# Reshaping a minibinder for an Alkalicoccus SRPBCC protein

The target was an SRPBCC domain-containing protein from Alkalicoccus.

Target sequence: MSESLRRNNTKSREEGRNLIIERTFNVSKDMLFQIYSSSAHLEQWWGPRGWETTNYKFDFRPEGVWHYCMRCADESQGEFYGQEAWGKGIFKEIVENEKIVYTDMFSDKEGNMDDRFPSVLVTIMFKEADAGSVLHVYSEFPTKEDMQKLKDMGMVEGFTSQLDRLEEYLDEIS

Starting minibinder sequence: MSKFEELERVIRQAMKLASDGAMKQFLKVLARVVFRLIEKKGIDEEEALEELKKYFPGFYEELVELFEEVKKKKKQ

A model of the two together, with the target as the first chain:
Amino acid sequence: MSESLRRNNTKSREEGRNLIIERTFNVSKDMLFQIYSSSAHLEQWWGPRGWETTNYKFDFRPEGVWHYCMRCADESQGEFYGQEAWGKGIFKEIVENEKIVYTDMFSDKEGNMDDRFPSVLVTIMFKEADAGSVLHVYSEFPTKEDMQKLKDMGMVEGFTSQLDRLEEYLDEIS
Amino acid sequence: MSKFEELERVIRQAMKLASDGAMKQFLKVLARVVFRLIEKKGIDEEEALEELKKYFPGFYEELVELFEEVKKKKKQ
Repeated sequence: MSESLRRNNTKSREEGRNLIIERTFNVSKDMLFQIYSSSAHLEQWWGPRGWETTNYKFDFRPEGVWHYCMRCADESQGEFYGQEAWGKGIFKEIVENEKIVYTDMFSDKEGNMDDRFPSVLVTIMFKEADAGSVLHVYSEFPTKEDMQKLKDMGMVEGFTSQLDRLEEYLDEIS
Repeated sequence: MSKFEELERVIRQAMKLASDGAMKQFLKVLARVVFRLIEKKGIDEEEALEELKKYFPGFYEELVELFEEVKKKKKQ
């Protein structure tokens, strides 16, 4: 199956230790913020295509914990079907309708952190645009090398795919 | 499809699962899937690990550690 390419709607660049993703959406910035700040909404689009997200903790406040599982529900993904990937984040700053900052950390099912893997500080900015909004995502890595390793593994492509999923979800609920 | 081609397909699928916050979580999934393929398809462990190194050189050491954790848990 050939997926429609969405990369021309998503732009990426680097500034030092930051990977910056920018993408325009056909909804207001307030609506986009609401989608990011609601556990129920987030569960509908977060993660790779074919994977379903369940938020076990979603304490949307500074120092609040976000602990979630992505489980592959798509049989066509073969050996990945039924696999689980666990993530944990700590919210750092929230400015309603403008900004969300959180630290993304590698964790296990029990929520234990694993310091072998780099943590990423993510800043999401919600901006108005002529016909909707622009999402700016800053991902700050411990080193430029850490960023490059993840880019080499396809991080930008994966991020783009996730944002395509968000766009599809927004279309469904409009 | 050869056993080696199937391993390559799994690795490519793992790369497609990449996302900002989720990329490193999928390394553990990859380790589990590779271990399963080794068991089910008779793939040589050294060859599988060498293939992983080609695609994930920056995370090879971490992948080996994760793979050993999967092996240890299975034997217990």

All structures and outcomes described here were computed by a model, and none was measured in an experiment.

## The fourth helix and the target's Arg116

In round 1, introducing Arg32Glu+Glu65Trp into the binder left predicted binding about the same. In the second helix, Glu32 gave up the arginine's hydrogen bonds to the target's Gln83 and Glu84 backbone, and nearby Arg36 lost its salt bridge to the target's Glu79. In the fourth helix, Trp65 traded a salt bridge with the target's Arg116 for packing against that residue, Asp114 and Phe117. The broad ring may have offset the lost polar contacts. The starting design remained the best so far.

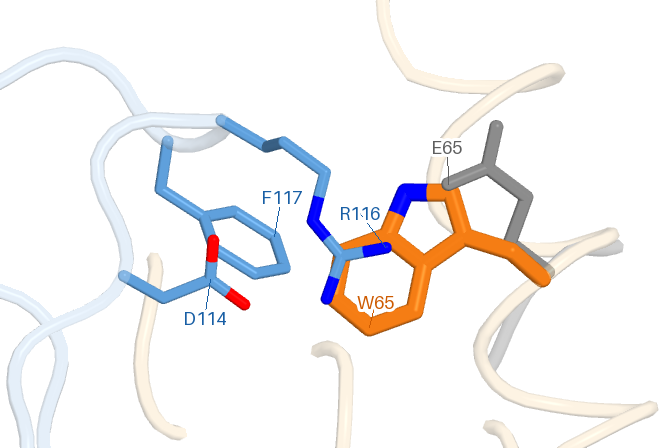
Glu65Trp beside the target's Asp114, Arg116 and Phe117, with the old side chain gray, the new one orange and target residues blue, as in all close-ups. In every panel, a dashed line is a polar contact in that particular model; a bond that most other predictions lack is treated as absent in the text.

Due to Ala14Ser+Glu65Tyr+Leu66Lys in round 2, the predicted interaction was undermined. Ser14 still met the target's Phe80, and Tyr65 hydrogen-bonded to its Arg116, but the binder's salt bridges to that arginine disappeared. Lys66 left the target's Phe117, where leucine had packed, for Phe106 and a salt bridge with Asp114. Putting polar groups at two nonpolar contacts may have outweighed the new pairing, and the changes were dropped.

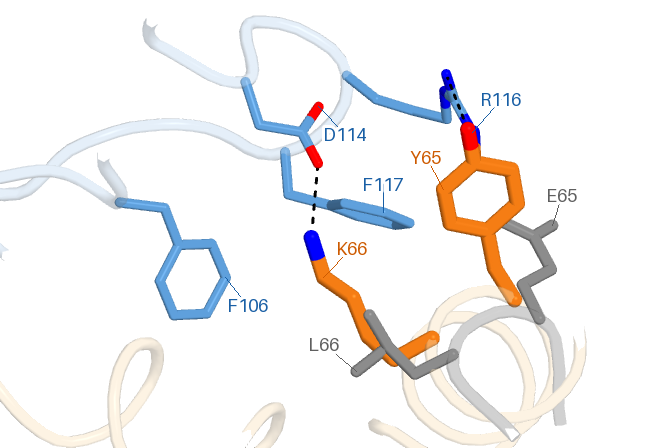
Glu65Tyr+Leu66Lys near the target's Phe106, Asp114, Arg116 and Phe117.

## The first helix and the loop that follows it

The Gln13Ala+Ser19His+Leu37Asn variant of round 3 looked, in the prediction, like a worse binder than the best design so far. Ala13 kept contact with the target's Phe80. In the loop, where serine had only skimmed the surface, His19 reached the target's Trp46 and Gly47 and hydrogen-bonded to Gln162. Asn37 replaced packing on the target's Glu79 with a hydrogen bond, while Arg36 lost its salt bridge there. The added contacts did not rescue the variant, which was set aside.

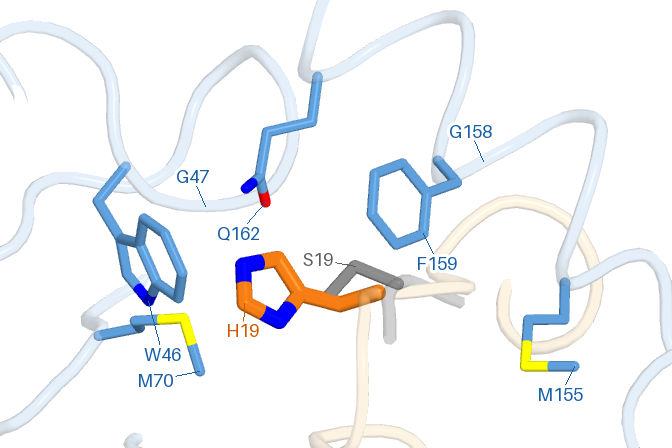
Ser19His among the target's Trp46, Gly47, Phe159 and Gln162.

When Gly21Pro+Ala22Asn was introduced in round 4, predicted binding improved. Both loop positions had only grazed the target. Now Pro21 lay against the target's Gly158, Phe159 and Gln162, while Asn22 packed against Trp46 and Met70 and hydrogen-bonded to Tyr68. Proline probably stiffened the loop while covering nonpolar surface, and asparagine offered an amide to a polar partner, though their contributions could not be separated. This became the best design so far.

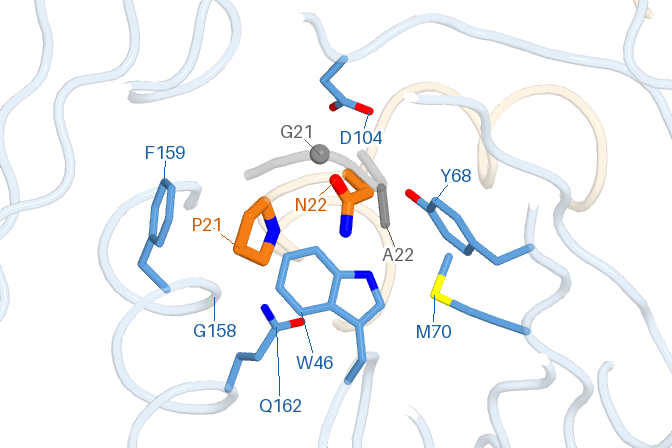
Gly21Pro+Ala22Asn with the target's Trp46, Tyr68, Met70, Gly158, Phe159 and Gln162.

With Ala14Lys+Arg36Thr in round 5, the modelled interaction was severely undermined. Lys14 set a charged side chain against the target's Phe80, Thr36 could not maintain the link to Glu79, and the binder's Ser19 lost its backbone hydrogen bond to the target's Gly158. Since round 1 had tolerated losing the Glu79 salt bridge, lysine beside an aromatic ring may have been the greater problem. Neither change was kept.

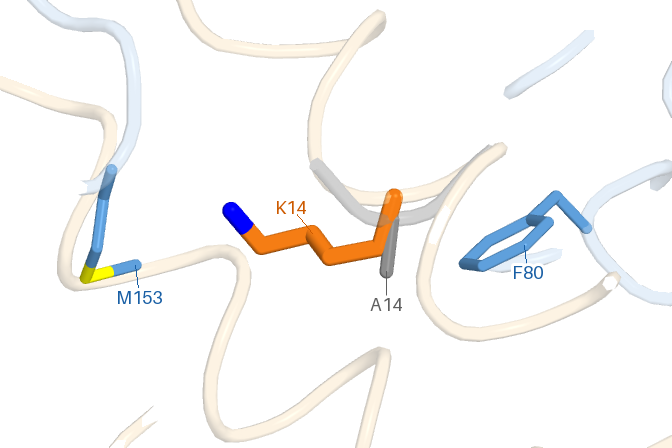
Ala14Lys near the target's Phe80 and Met153.

The Leu17Ile+Lys28Arg variant of round 6 was predicted to bind neither better nor worse than the best design so far. Ile17 retained the target's Trp51 and Phe80 but lost Pro48, suggesting some freedom in hydrophobic shape. Arg28 exchanged packing on the target's Phe106 for a salt bridge with Asp114, but also approached the positive Arg116, so attraction and repulsion may have cancelled. The round 4 design stayed.

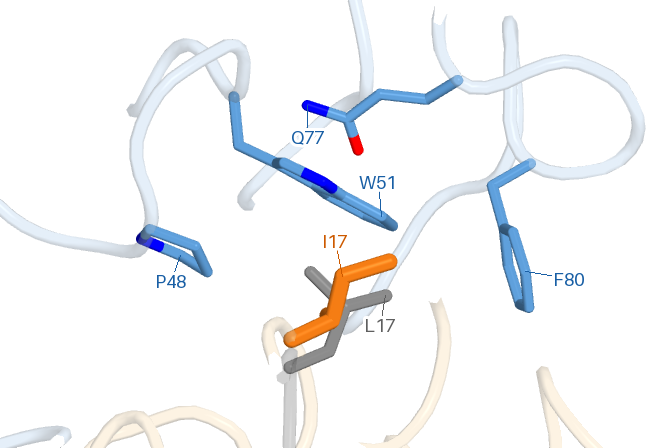
Leu17Ile beside the target's Pro48, Trp51 and Phe80.

## The helices facing the target's Phe80, Phe106 and Phe117

Introducing Gln13Ser+Lys24Val+Leu27Val in round 7 weakened predicted binding. Ser13 no longer reached the target's Gln77. Early in the second helix, Val24 gained packing on the target's Phe117 and Leu150 but lost the hydrogen bond to its Pro118 backbone, while Val27 stayed on Phe117. Valine cannot replace lysine's amino group and is less suited to helices, and either may have mattered. The variant was discarded.

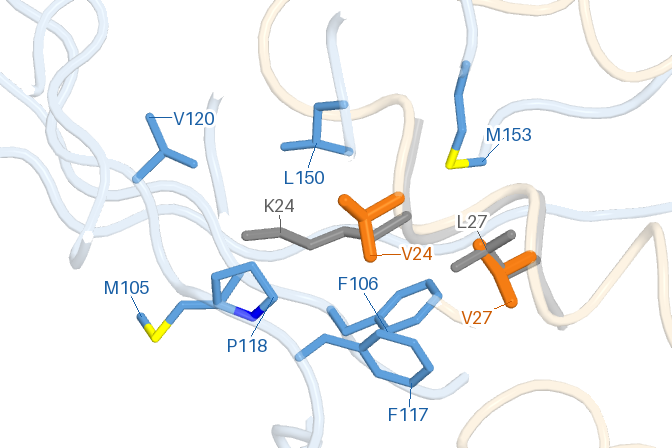
Lys24Val+Leu27Val near the target's Phe106, Phe117, Pro118 and Leu150.

Due to Gln13Ala+Lys40His in round 8, the computed interaction was undermined. Ala13 kept the target's Phe80 but lost glutamine's hydrogen bond and packing with Gln77, and the binder's loop lost some packing too. Position 40 had no stable contact before or after. Every variant that shortened Gln13 had now fared worse, suggesting its reach was useful, although it was never changed alone. Gln13 and Lys40 were retained.

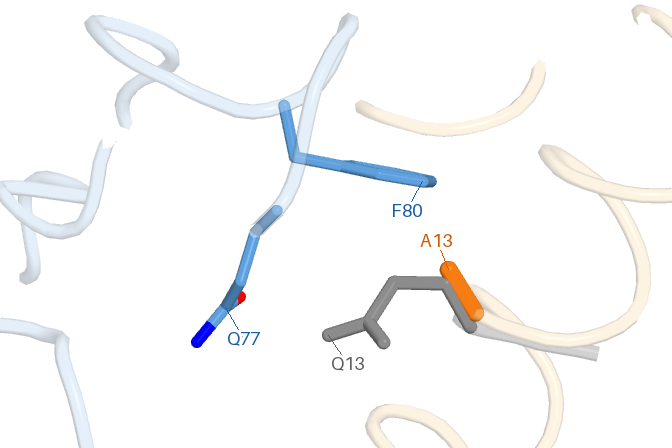
Gln13Ala beside the target's Gln77 and Phe80.

The Ala14Ile+Lys28Arg+Phe59Leu variant of round 9 looked, by prediction, about as good a binder as the best design so far. Ile14 packed against the target's Phe80, which alanine had only brushed. Arg28 again paired with the target's Asp114 close to Arg116, this time keeping Phe106 and adding a hydrogen bond to the Ser107 backbone. In a later loop, Leu59 held the target's Met153 but let go of Lys149 and Leu150. Gains and losses apparently balanced, and nothing was carried forward.

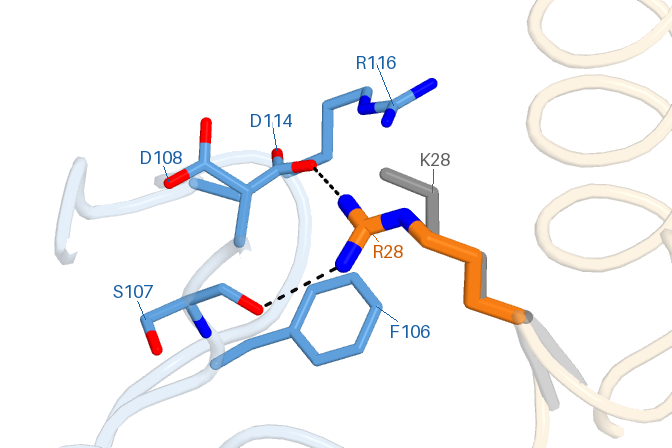
Lys28Arg among the target's Phe106, Ser107, Asp114 and Arg116.

When Asp20Ser+Met23Gly+Val29Pro was introduced in round 10, predicted binding improved greatly. Yet each position touched less: Ser20 drew back from the target's Pro48, Gly23 from Leu150 and Met153, and Pro29 lost Gln83 while keeping Phe80 and Ala85. The gains came nearby. The binder's Ala18 packed against the target's Met153, Ser19 hydrogen-bonded to the Gly154 backbone instead of Gly158, and Asn22 bonded to Asp104. Removing bulk and charge, together with a proline in the second helix, may have let the loop settle differently. No single change could be credited, and all three entered the new best design so far.

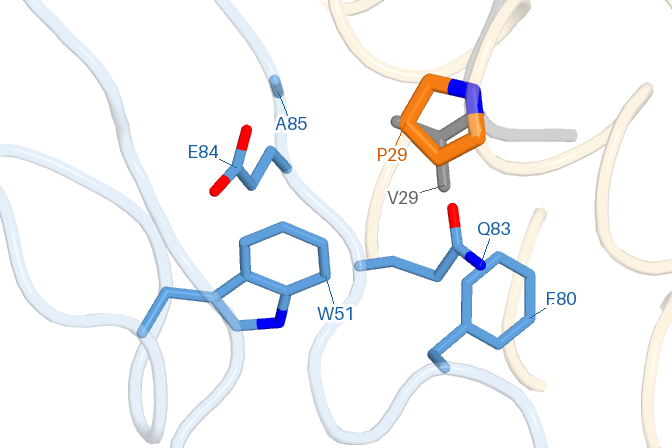
Val29Pro near the target's Trp51, Phe80, Gln83 and Ala85.

## The surfaces around the target's Met153, Tyr68 and Trp51

With Ala14Tyr+Leu17Val+Gly23Pro in round 11, the predicted interaction was undermined. Tyr14 spanned the target's Phe80 and Met153, Val17 exchanged Pro48 for Gln77, and Pro23 packed against Leu150, Met153 and Met155, where glycine had left room. The binder's Ala18 lost its contact with the target's Met153. The extra bulk may have disturbed the fit reached in round 10, and that design was kept.

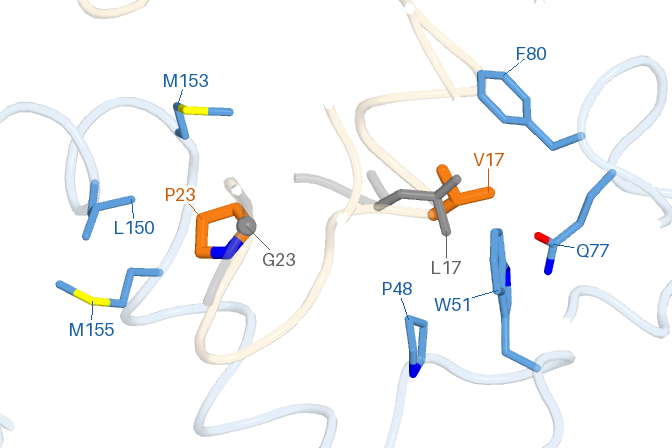
Leu17Val+Gly23Pro with the target's Trp51, Phe80, Leu150, Met153 and Met155.

The Phe56Leu+Phe59Glu variant of round 12 was modelled as a worse binder than the best design so far. Leu56 still met the target's Met153, but Glu59 all but abandoned the patch of Phe117, Lys149, Leu150 and Met153 that phenylalanine had covered. Since leucine had been tolerated at position 59 in round 9, this site probably needed a hydrophobic side chain, even with a target lysine nearby. Both phenylalanines stayed.

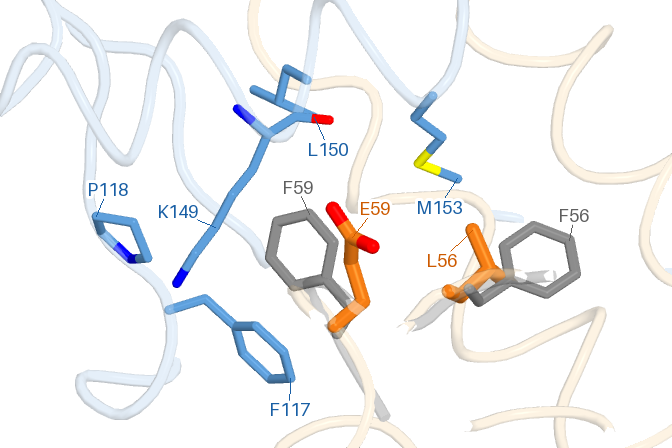
Phe56Leu+Phe59Glu near the target's Phe117, Lys149, Leu150 and Met153.

Introducing Met15Lys+Leu17Ile+Gln25Phe in round 13 left predicted binding about the same. Position 15 remained at the fringe of the target's Met153, and Ile17 again lost Pro48. In the second helix, Phe25 surrendered glutamine's hydrogen bond to the target's Tyr68 but spread across Tyr68, Met70, Gly87, Asp104, Met105 and Phe106. Broader packing seemed only to repay what was lost, so the variant was not adopted.

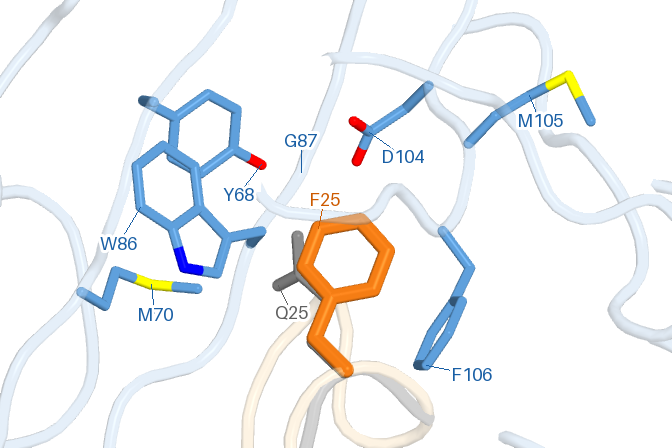
Gln25Phe among the target's Tyr68, Met70, Asp104 and Phe106.

With Leu17Ile+Gln25Phe in round 14, the computed interaction was undisturbed. The contacts shifted just as in round 13, implying that Met15Lys had mattered little. In both rounds the binder's Gln13 lost its hydrogen bond to the target's Gln77, so that bond alone did not appear essential. The round 10 design remained in place.

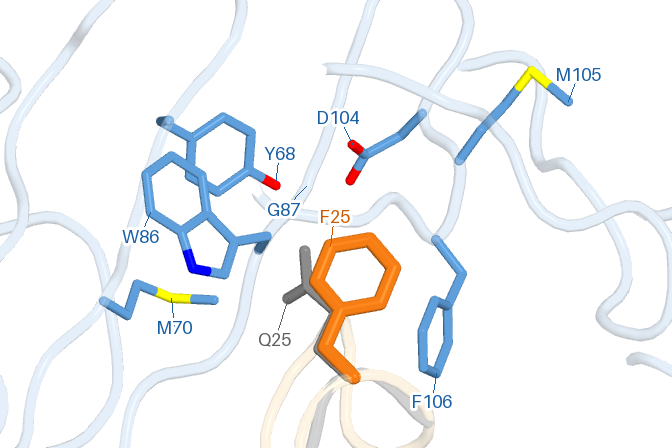
Gln25Phe with the target's Tyr68, Met70, Gly87 and Met105.

The Ala14Ser+Leu17Glu+Pro21Ala variant of round 15 looked, in the model, like a far worse binder than the best design so far. No reliable bound arrangement emerged, so new contacts could not be read. Leu17 had rested on the target's Pro48, Trp51 and Phe80, where a carboxylate would probably be costly to bury. Ser14 also added polarity by the target's Phe80, and Ala21 removed the ring that had lain on Phe159. All three were dropped.

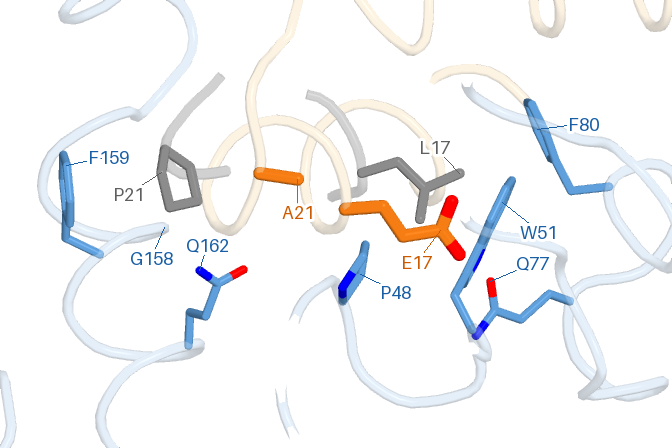
Leu17Glu+Pro21Ala laid onto the earlier design's pose, near the target's Pro48, Trp51, Phe80 and Phe159.

## The loop and second helix along the target's Gly154 and Phe80

When Leu17Ile+Ser19Lys+Lys75Ala was introduced in round 16, predicted binding stayed about the same. Ile17 still held the target's Trp51 and Phe80, and position 75 made no lasting contact in either form. Lys19 lost serine's hydrogen bonds to the backbone of the target's Met153 and Gly154. The contacts did not explain why this cost so little. The best design so far was unchanged.

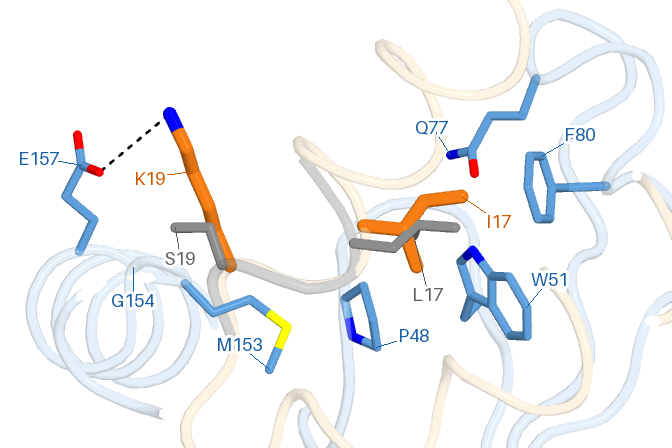
Leu17Ile+Ser19Lys near the target's Trp51, Phe80, Met153 and Gly154.

Due to Pro21Ser+Pro29Val+Arg36Lys in round 17, the predicted interaction was undermined. Ser21 kept the target's Phe159 and hydrogen-bonded to Gln162 but no longer packed on Gly158, while Val29 regained Gln83. Lys36 preserved the salt bridge to the target's Glu79 without arginine's bond to its backbone. Removing both prolines may have loosened the binder's shape, though the arginine could also have mattered. The changes were not kept.

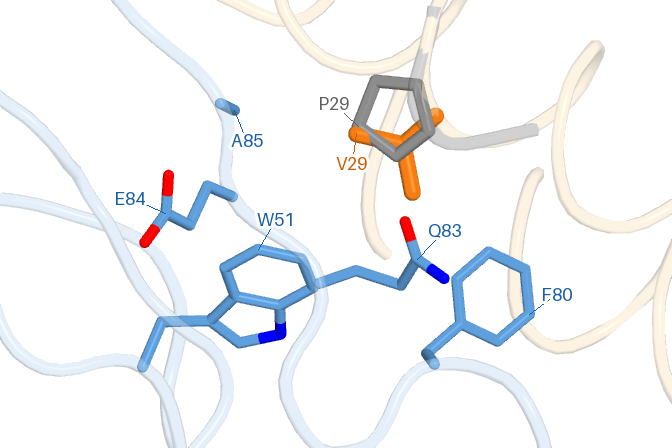
Pro29Val beside the target's Trp51, Phe80, Gln83 and Ala85.

## The whole interface

The best design overall came from round 10. It carried Asp20Ser+Gly21Pro+Ala22Asn+Met23Gly+Val29Pro and was predicted to bind far better than the starting design, with a confidently modelled interface.

Final sequence: MSKFEELERVIRQAMKLASSPNGKQFLKPLARVVFRLIEKKGIDEEEALEELKKYFPGFYEELVELFEEVKKKKKQ

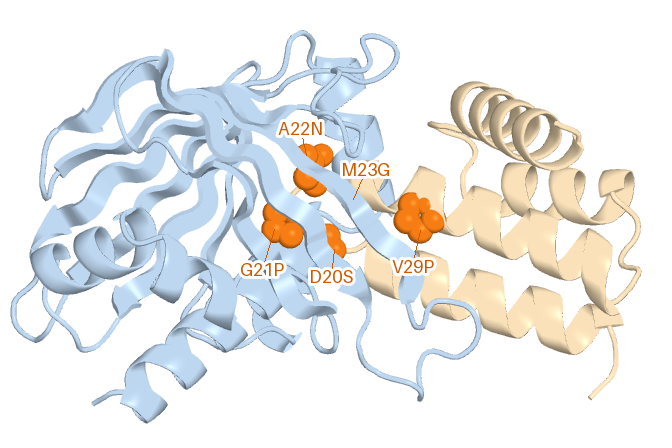
The final complex, with the target pale blue, the binder pale orange and side chains that differ from the start as orange spheres.

The predictions favored hydrophobic cover for the target's nonpolar patches. Binder position 17 took leucine or isoleucine against the target's Trp51 and Phe80, and position 14 took alanine or isoleucine. Phe26, never varied, lay on the target's Pro48, Trp51, Met70 and Ala85. Leu27 covered the target's Phe117, and Phe56 and Phe59 covered its Met153.

Both improvements involved the binder's loop and the adjoining second helix. The favored combination had Pro21 against the target's Phe159, Asn22 bonded to its Asp104, small residues at 20 and 23, and Pro29 against its Phe80 and Ala85. Around this center, the best design kept long polar side chains: Gln13 toward the target's Gln77, Lys24 toward its Pro118 backbone, Arg36 toward its Glu79, and Glu65 and Glu69 toward its Arg116.

The predictions disfavored variants with polar or charged residues at binder positions 14, 17 or 59, a shortened Gln13, or replaced prolines, although all these changes came in combination with others. Extra bulk often added contacts without any predicted benefit, so what this target appeared to want most was a compact, well-seated loop between hydrophobic anchors.